Scientist: The target is a DUF4365 domain-containing protein from Cyanophyceae, possibly just one domain of it: MENKSCFHWIVRNNFDDADFWLVNKGSLKDLGNPVKQFQPYYTGLKCPVLILPEYGYYLCVYFQQIGVWRKYAIGATNYQSLRITDIRRIFNELSQQHSMQYNGGINVKITY

The starting nanobody, numbered sequentially along the chain, is: EVQLVESGGGLVQAGGSLRLSCVASGIERPFPFSAWYRQPPGNERDWVATIFGNFEFYADSVKGRFTVSRDNAKNTLYLQMNSLEPEDTATYYCWDGLKNIWGQGTLVTVSS

The two are predicted to dock like this:
């Protein structure tokens, strides 16, 4: 039973119904990369209703490129991981900002 | 309609400081996901800094010298630039990451 929301990202492991998944194990350069093929151990993301999945995918590419995940990487130099709790922290913040932008009376049409 | 307008650019000697502002119209809430980019003369647009909720991310070339911030009451994004170098010469743009909207740019010239 998955509650869809106008504003909230859903973040789960073993999430075969996700829009896409984040690489959460491997080298630092790969951590946080979005992929479109389900793996049970990758962290799956489902975008809020108001965000097209393709734009959500691009936002995740952007996050990886600017180094959002580097400070959360844990493990040995040649094998690192991201914990779902840290991934959830980032997307909970994004969810909160979506909600504030719409509920604040902003007349904005999201166009992709 | 959301519009972004940068200001605060100008000519400054190396070692000096400037504070850029980006004011959003059509938004009554702070930018949930915003960035500064710059385009040096004759070059591609480069990422400078991103603010996302309480998180800040910086390009390696500006870490320790530049600070991104925002003022929720004024709906304004700032870039404080200290210890400026001639290589910082560029047109600086603000960007709203959720709406994919760019400002018109403000020129910063750093003389040696």

Colleague: All structures and outcomes here are computed predictions about the interface, not measurements.

Scientist: The first candidate is F33Y, in the binder's CDR1. The starting design has no reliable pose, so F33 has no known partners. Is predicted binding lower or higher after the swap?

Colleague: Lower. Tyrosine adds a hydroxyl to the ring, but the pose stays uncertain, so no contact explains the drop. The starting design remains the incumbent, our best so far.

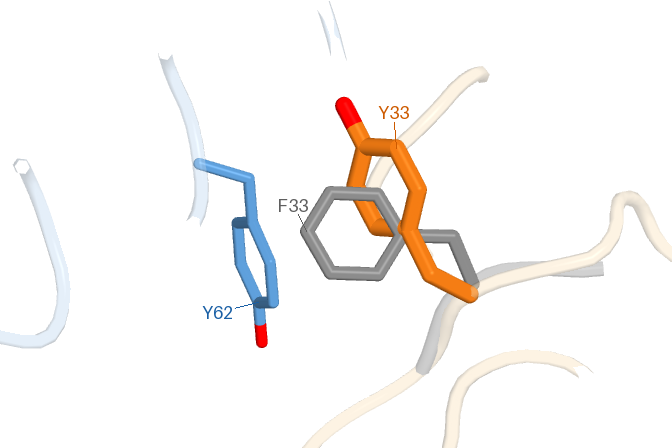
F33Y near target Y62, with the old binder laid onto the new pose, the old side chain gray, the new one orange and target residues blue. Only one of the repeated predictions is pictured each time, with dashes for its possible hydrogen bonds; only those that persist from model to model count as bonds in the text.

Scientist: Next door in CDR1, P32 has no assignable contacts either. Is P32F a favourable change?

Colleague: No, it is predicted to be unfavourable. Replacing proline frees the backbone and adds a large hydrophobic ring, yet the binder still finds no convincing position. Proline stays.

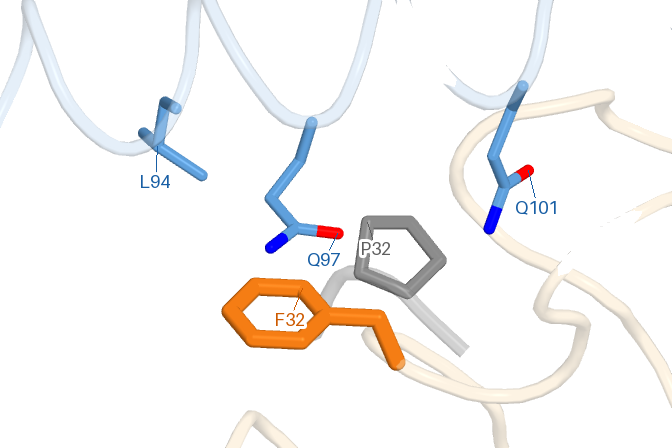
P32F with target L94, Q97 and Q101.

Scientist: Following F31Y, at another CDR1 position with unknown partners, how does the binder compare with the incumbent?

Colleague: It is predicted to bind worse. The ring becomes more polar, but without a dependable pose I can't say why that matters.

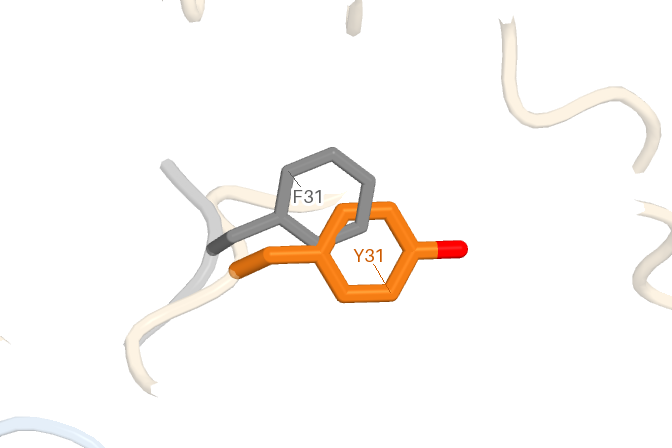
F31Y, with no target residue close enough to be drawn.

Scientist: In CDR2, the binder's F52 also lacks a defined contact. Would the F52K candidate lose grip?

Colleague: Yes, its modelled grip loosens. A flat, hydrophobic ring gives way to a flexible, charged chain. Losing nonpolar surface could be the cost, though the pose is too doubtful to tell.

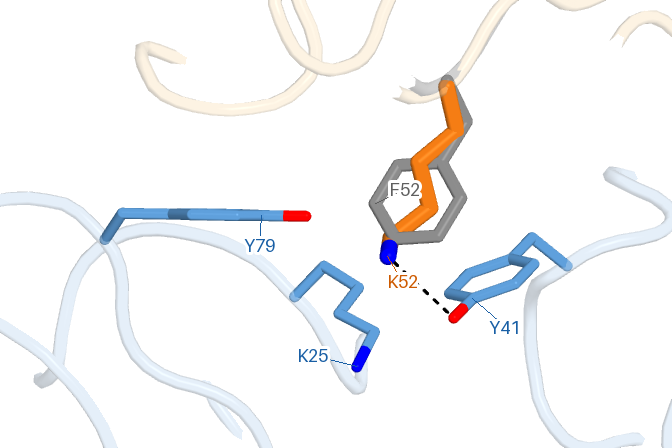
F52K with target K25, Y41 and Y79, the old binder laid onto the new pose.

Scientist: Back to the binder's F31, still without known partners. Is F31Q likely to make it stickier?

Colleague: No, it is predicted to be less sticky, and the pose remains unresolved. Both an aromatic and a nonaromatic polar replacement fall short of phenylalanine, so the incumbent is unchanged.

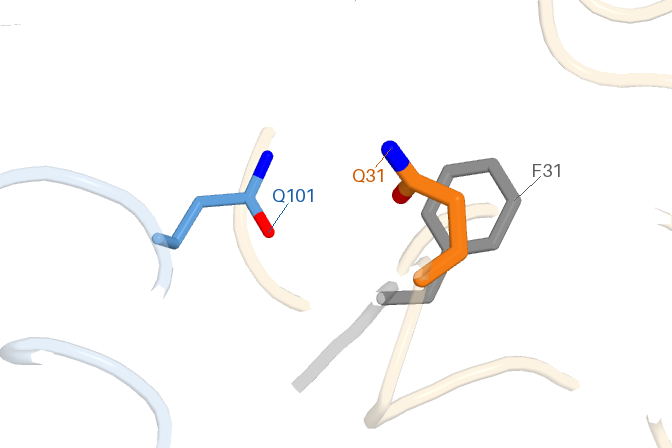
F31Q with target Q101.

Scientist: What about P32N, at the CDR1 proline with no established contacts? Is computed binding lower or higher?

Colleague: Much higher, and a credible pose appears. The binder's N32 rests against Q97 on a target helix and makes a backbone hydrogen bond to it. Relieving proline's constraint may let the loop settle, but that can't be the whole reason, since phenylalanine relieves it too. A compact, polar side chain probably matters as well. P32N becomes the incumbent.

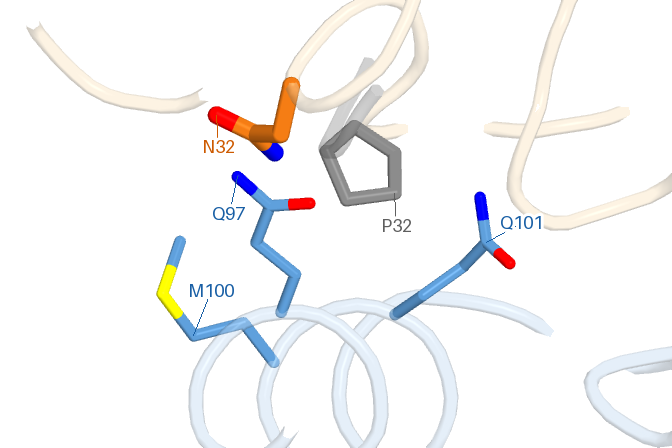
P32N with target Q97, M100 and Q101.

Scientist: In that pose, the binder's N100 in CDR3 lies against target Y55. Is N100Y favourable?

Colleague: No, the prediction is strongly unfavourable, and the pose is no longer trustworthy. Pairing two aromatic rings sounds attractive, but tyrosine may be too bulky for the space asparagine occupies.

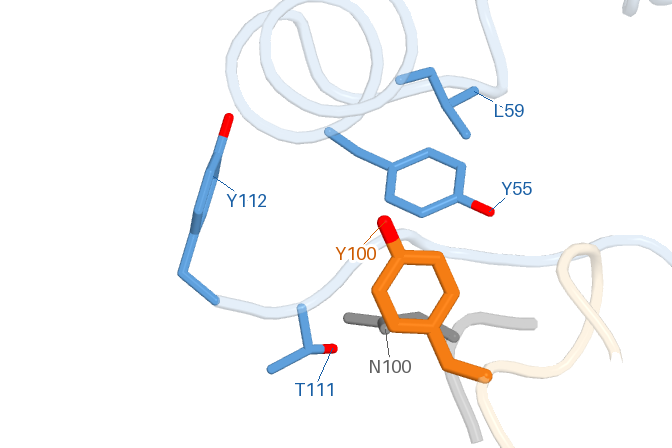
N100Y with target Y55, L59, T111 and Y112.

Scientist: The binder's N32 has that backbone hydrogen bond and close contact with target Q97. How does N32H compare with the incumbent?

Colleague: It is predicted to bind far worse, with no settled pose. Histidine can also form hydrogen bonds, so polarity alone seems insufficient. Its ring, like phenylalanine's, may be the wrong shape here.

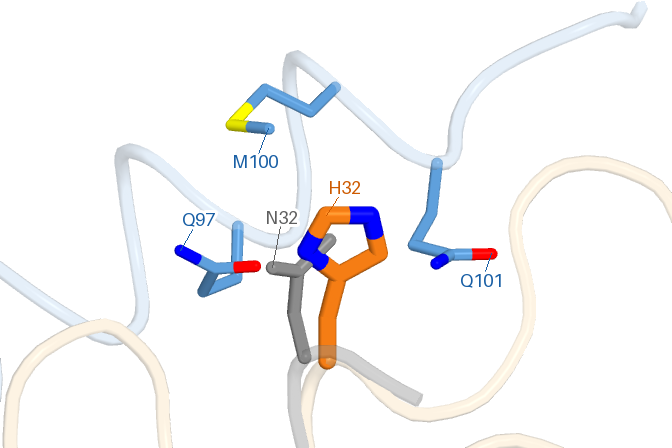
N32H with target Q97, M100 and Q101.

Scientist: Take the binder's N100 again, beside target Y55. Would N100F lose grip?

Colleague: Yes, the predicted grip loosens, though less than with tyrosine. F100 still touches target Y55 and also reaches T111. Elsewhere, binder F33 loses target L94, binder F57 loses target I66, and binder G97 loses its backbone hydrogen bond to Y55. I infer that a ring here pushes the rest of the interface out of place, so asparagine stays.

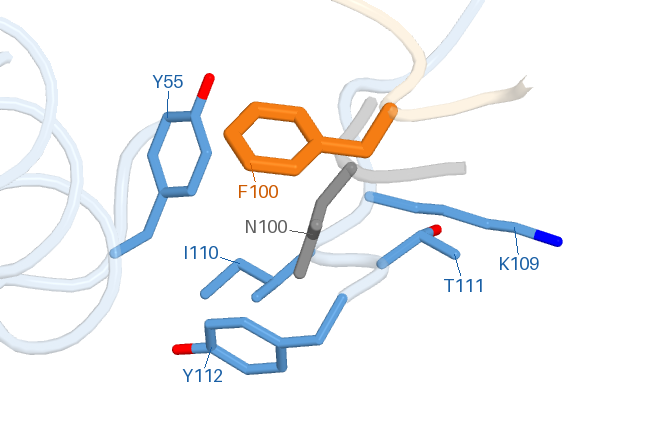
N100F with target Y55, K109, I110, T111 and Y112.

Scientist: The binder's G53, in CDR2, only grazes target E93 and Q97. Is G53P likely to make it stickier?

Colleague: No, it is expected to be far less sticky, and the pose becomes unreliable. Glycine allows backbone angles that proline forbids, so the swap may distort the loop. A residue with little contact can still matter for positioning its neighbours.

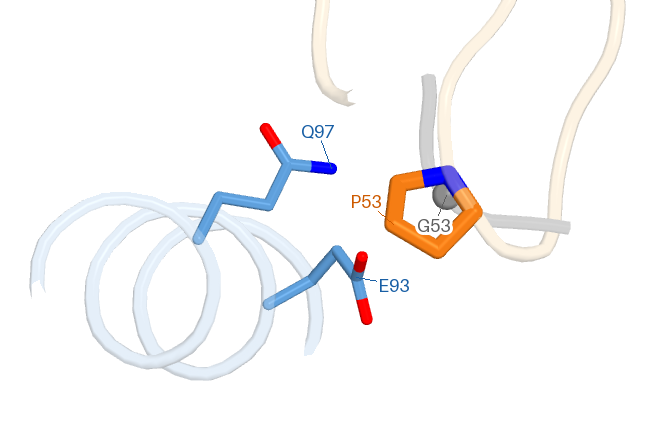
G53P with target E93 and Q97, the variant laid onto the earlier design's pose.

Scientist: N32D alters the binder residue that leans on target Q97 and bonds to it through the backbone. Is predicted binding lower or higher?

Colleague: Much lower, with no dependable pose. Aspartate is nearly the same shape as asparagine, but it carries a negative charge and lacks the side-chain hydrogen bond donor. Either could be responsible. Of the residues tried here, only the small, neutral amide yields a convincing complex.

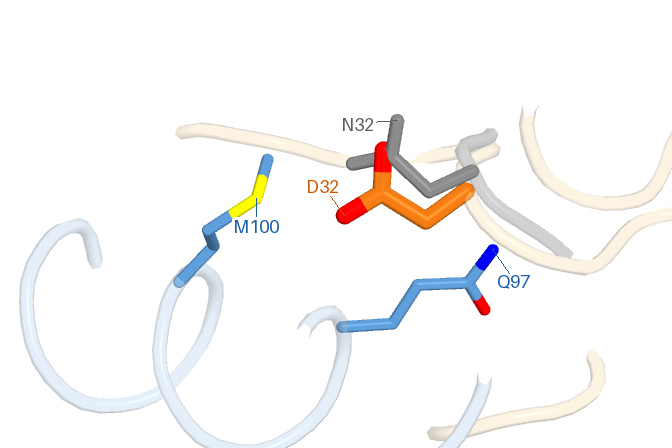
N32D with target Q97 and M100, the variant laid onto the earlier design's pose.

Scientist: The binder's F55, in CDR2, just brushes target Y72, R89 and I90. Is F55W favourable?

Colleague: Yes, it is predicted to be favourable. W55 sits against target I90 and E93, and over in CDR3 the binder's K99 gains a hydrogen bond to target Q101. The larger indole probably spans a gap that phenylalanine leaves, covering isoleucine and the nonpolar stem of glutamate. The incumbent now carries P32N and F55W.

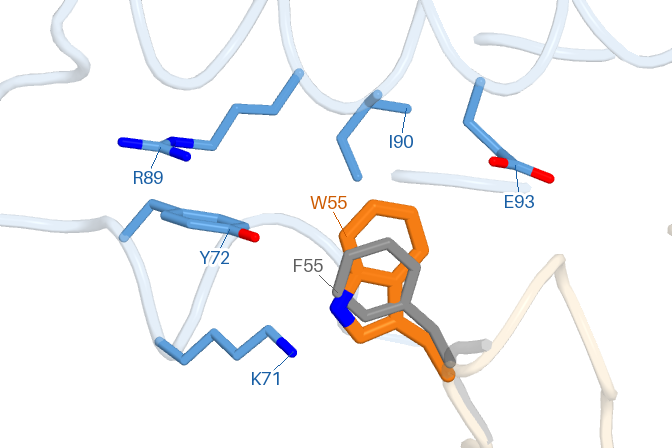
F55W with target K71, Y72, R89, I90 and E93.

Scientist: The binder's F52 nestles among target F63, I90, E93, L94 and Q97. How does F52Y compare with the incumbent?

Colleague: It is predicted to bind far worse, and the pose can't be trusted. The only addition is a hydroxyl. In a snug, largely hydrophobic site, that group may clash, or give up water without finding a new partner.

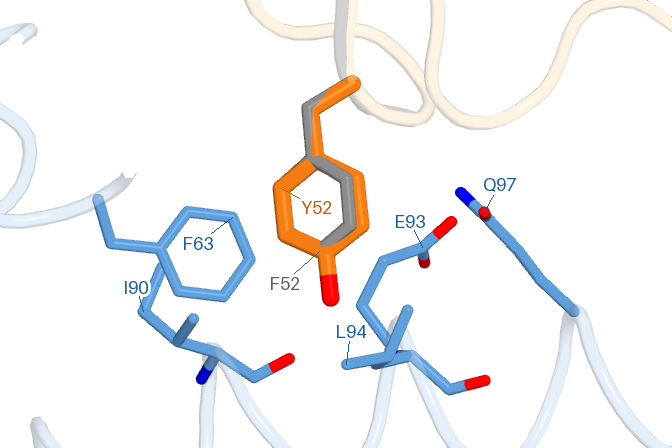
F52Y with target F63, I90, E93, L94 and Q97, the variant laid onto the earlier design's pose.

Scientist: In the incumbent, binder F33 presses against target L59, F63 and L94. Would F33W lose grip?

Colleague: Yes, its modelled grip loosens sharply. W33 keeps those partners and adds target Y62, but the binder shifts. CDR3 loses the G97 backbone hydrogen bond to target Y55, the K99 hydrogen bond to target Q101, and the N100 contact with Y55. Phenylalanine apparently fills this site already, which would also fit the earlier tyrosine result.

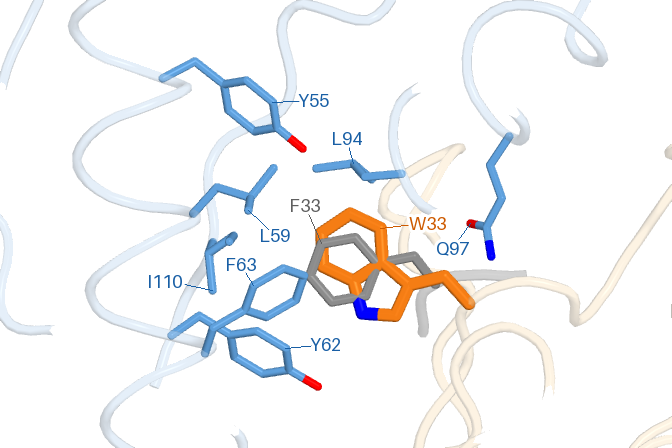
F33W with target Y55, L59, Y62, F63, L94, Q97 and I110.

Scientist: Consider F52I, at the binder position surrounded by target F63, I90, E93, L94 and Q97. Is it likely to be stickier?

Colleague: No, it is predicted to be far less sticky, with no reliable pose. Isoleucine is hydrophobic, but shorter and branched, and probably can't cover the same surface. With lysine and tyrosine also falling short, the site seems to need a flat, wholly nonpolar ring. F52 stays.

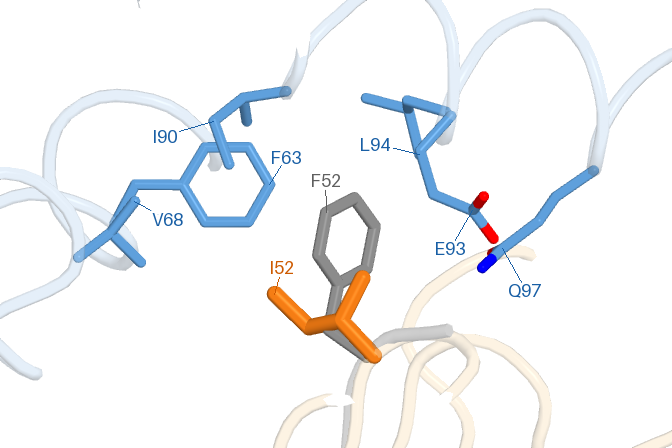
F52I with target F63, V68, I90, E93, L94 and Q97, the variant laid onto the earlier design's pose.

Scientist: The binder's G97, in CDR3, makes a backbone hydrogen bond to target Y55. Is computed binding lower or higher after G97A?

Colleague: Higher. A97 keeps the same bond and gains no new partner, so the contacts don't explain the improvement. The methyl group may steady the loop in its bound shape or fill a little space. The swap joins the incumbent.

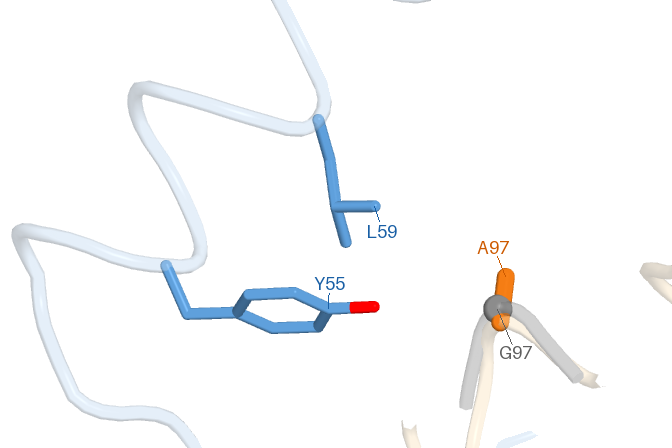
G97A with target Y55 and L59.

Scientist: Which design comes out best overall?

Colleague: The one carrying P32N, F55W and G97A. It has a confidently modelled interface and is predicted to bind far better than the start: EVQLVESGGGLVQAGGSLRLSCVASGIERPFNFSAWYRQPPGNERDWVATIFGNWEFYADSVKGRFTVSRDNAKNTLYLQMNSLEPEDTATYYCWDALKNIWGQGTLVTVSS

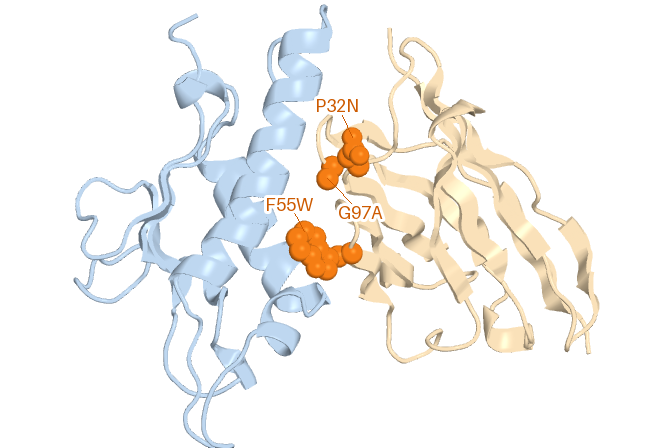
The whole final complex, with the target pale blue, the binder pale orange and the side chains that differ from the start as orange spheres.

Scientist: So what does this target want from a binder?

Colleague: The predictions favour closely fitted aromatic side chains on a mostly helical, hydrophobic surface. On the binder, that means phenylalanine at 33, against target L59, Y62, F63 and L94, and at 52, against target F63, I90, E93, L94 and Q97. Position 55 does better with tryptophan, which in the final model covers target R89, I90 and E93.

Around that core, they favour asparagine at binder 32 beside target Q97, glycine at 53, alanine at 97 with its backbone bonded to target Y55, and asparagine at 100 against that same tyrosine.

Other modelled contacts are untested by swaps. Binder W47, in the framework, and T50 both hydrogen bond to target Y62 and touch I66. Binder F57 covers target I66, G67 and V68, while binder W95 meets target Y58 and Y62. Binder L98 lies against target Q97 and Q101, and binder R29 bonds to the backbone of target M100.

The predictions argue against larger rings at binder 33, polar or branched replacements at 52, rings or negative charge at 32, aromatics at 100 and proline at 53. Added bulk looks useful where contact is loose, as at 55, while at a filled site one new contact can cost several elsewhere.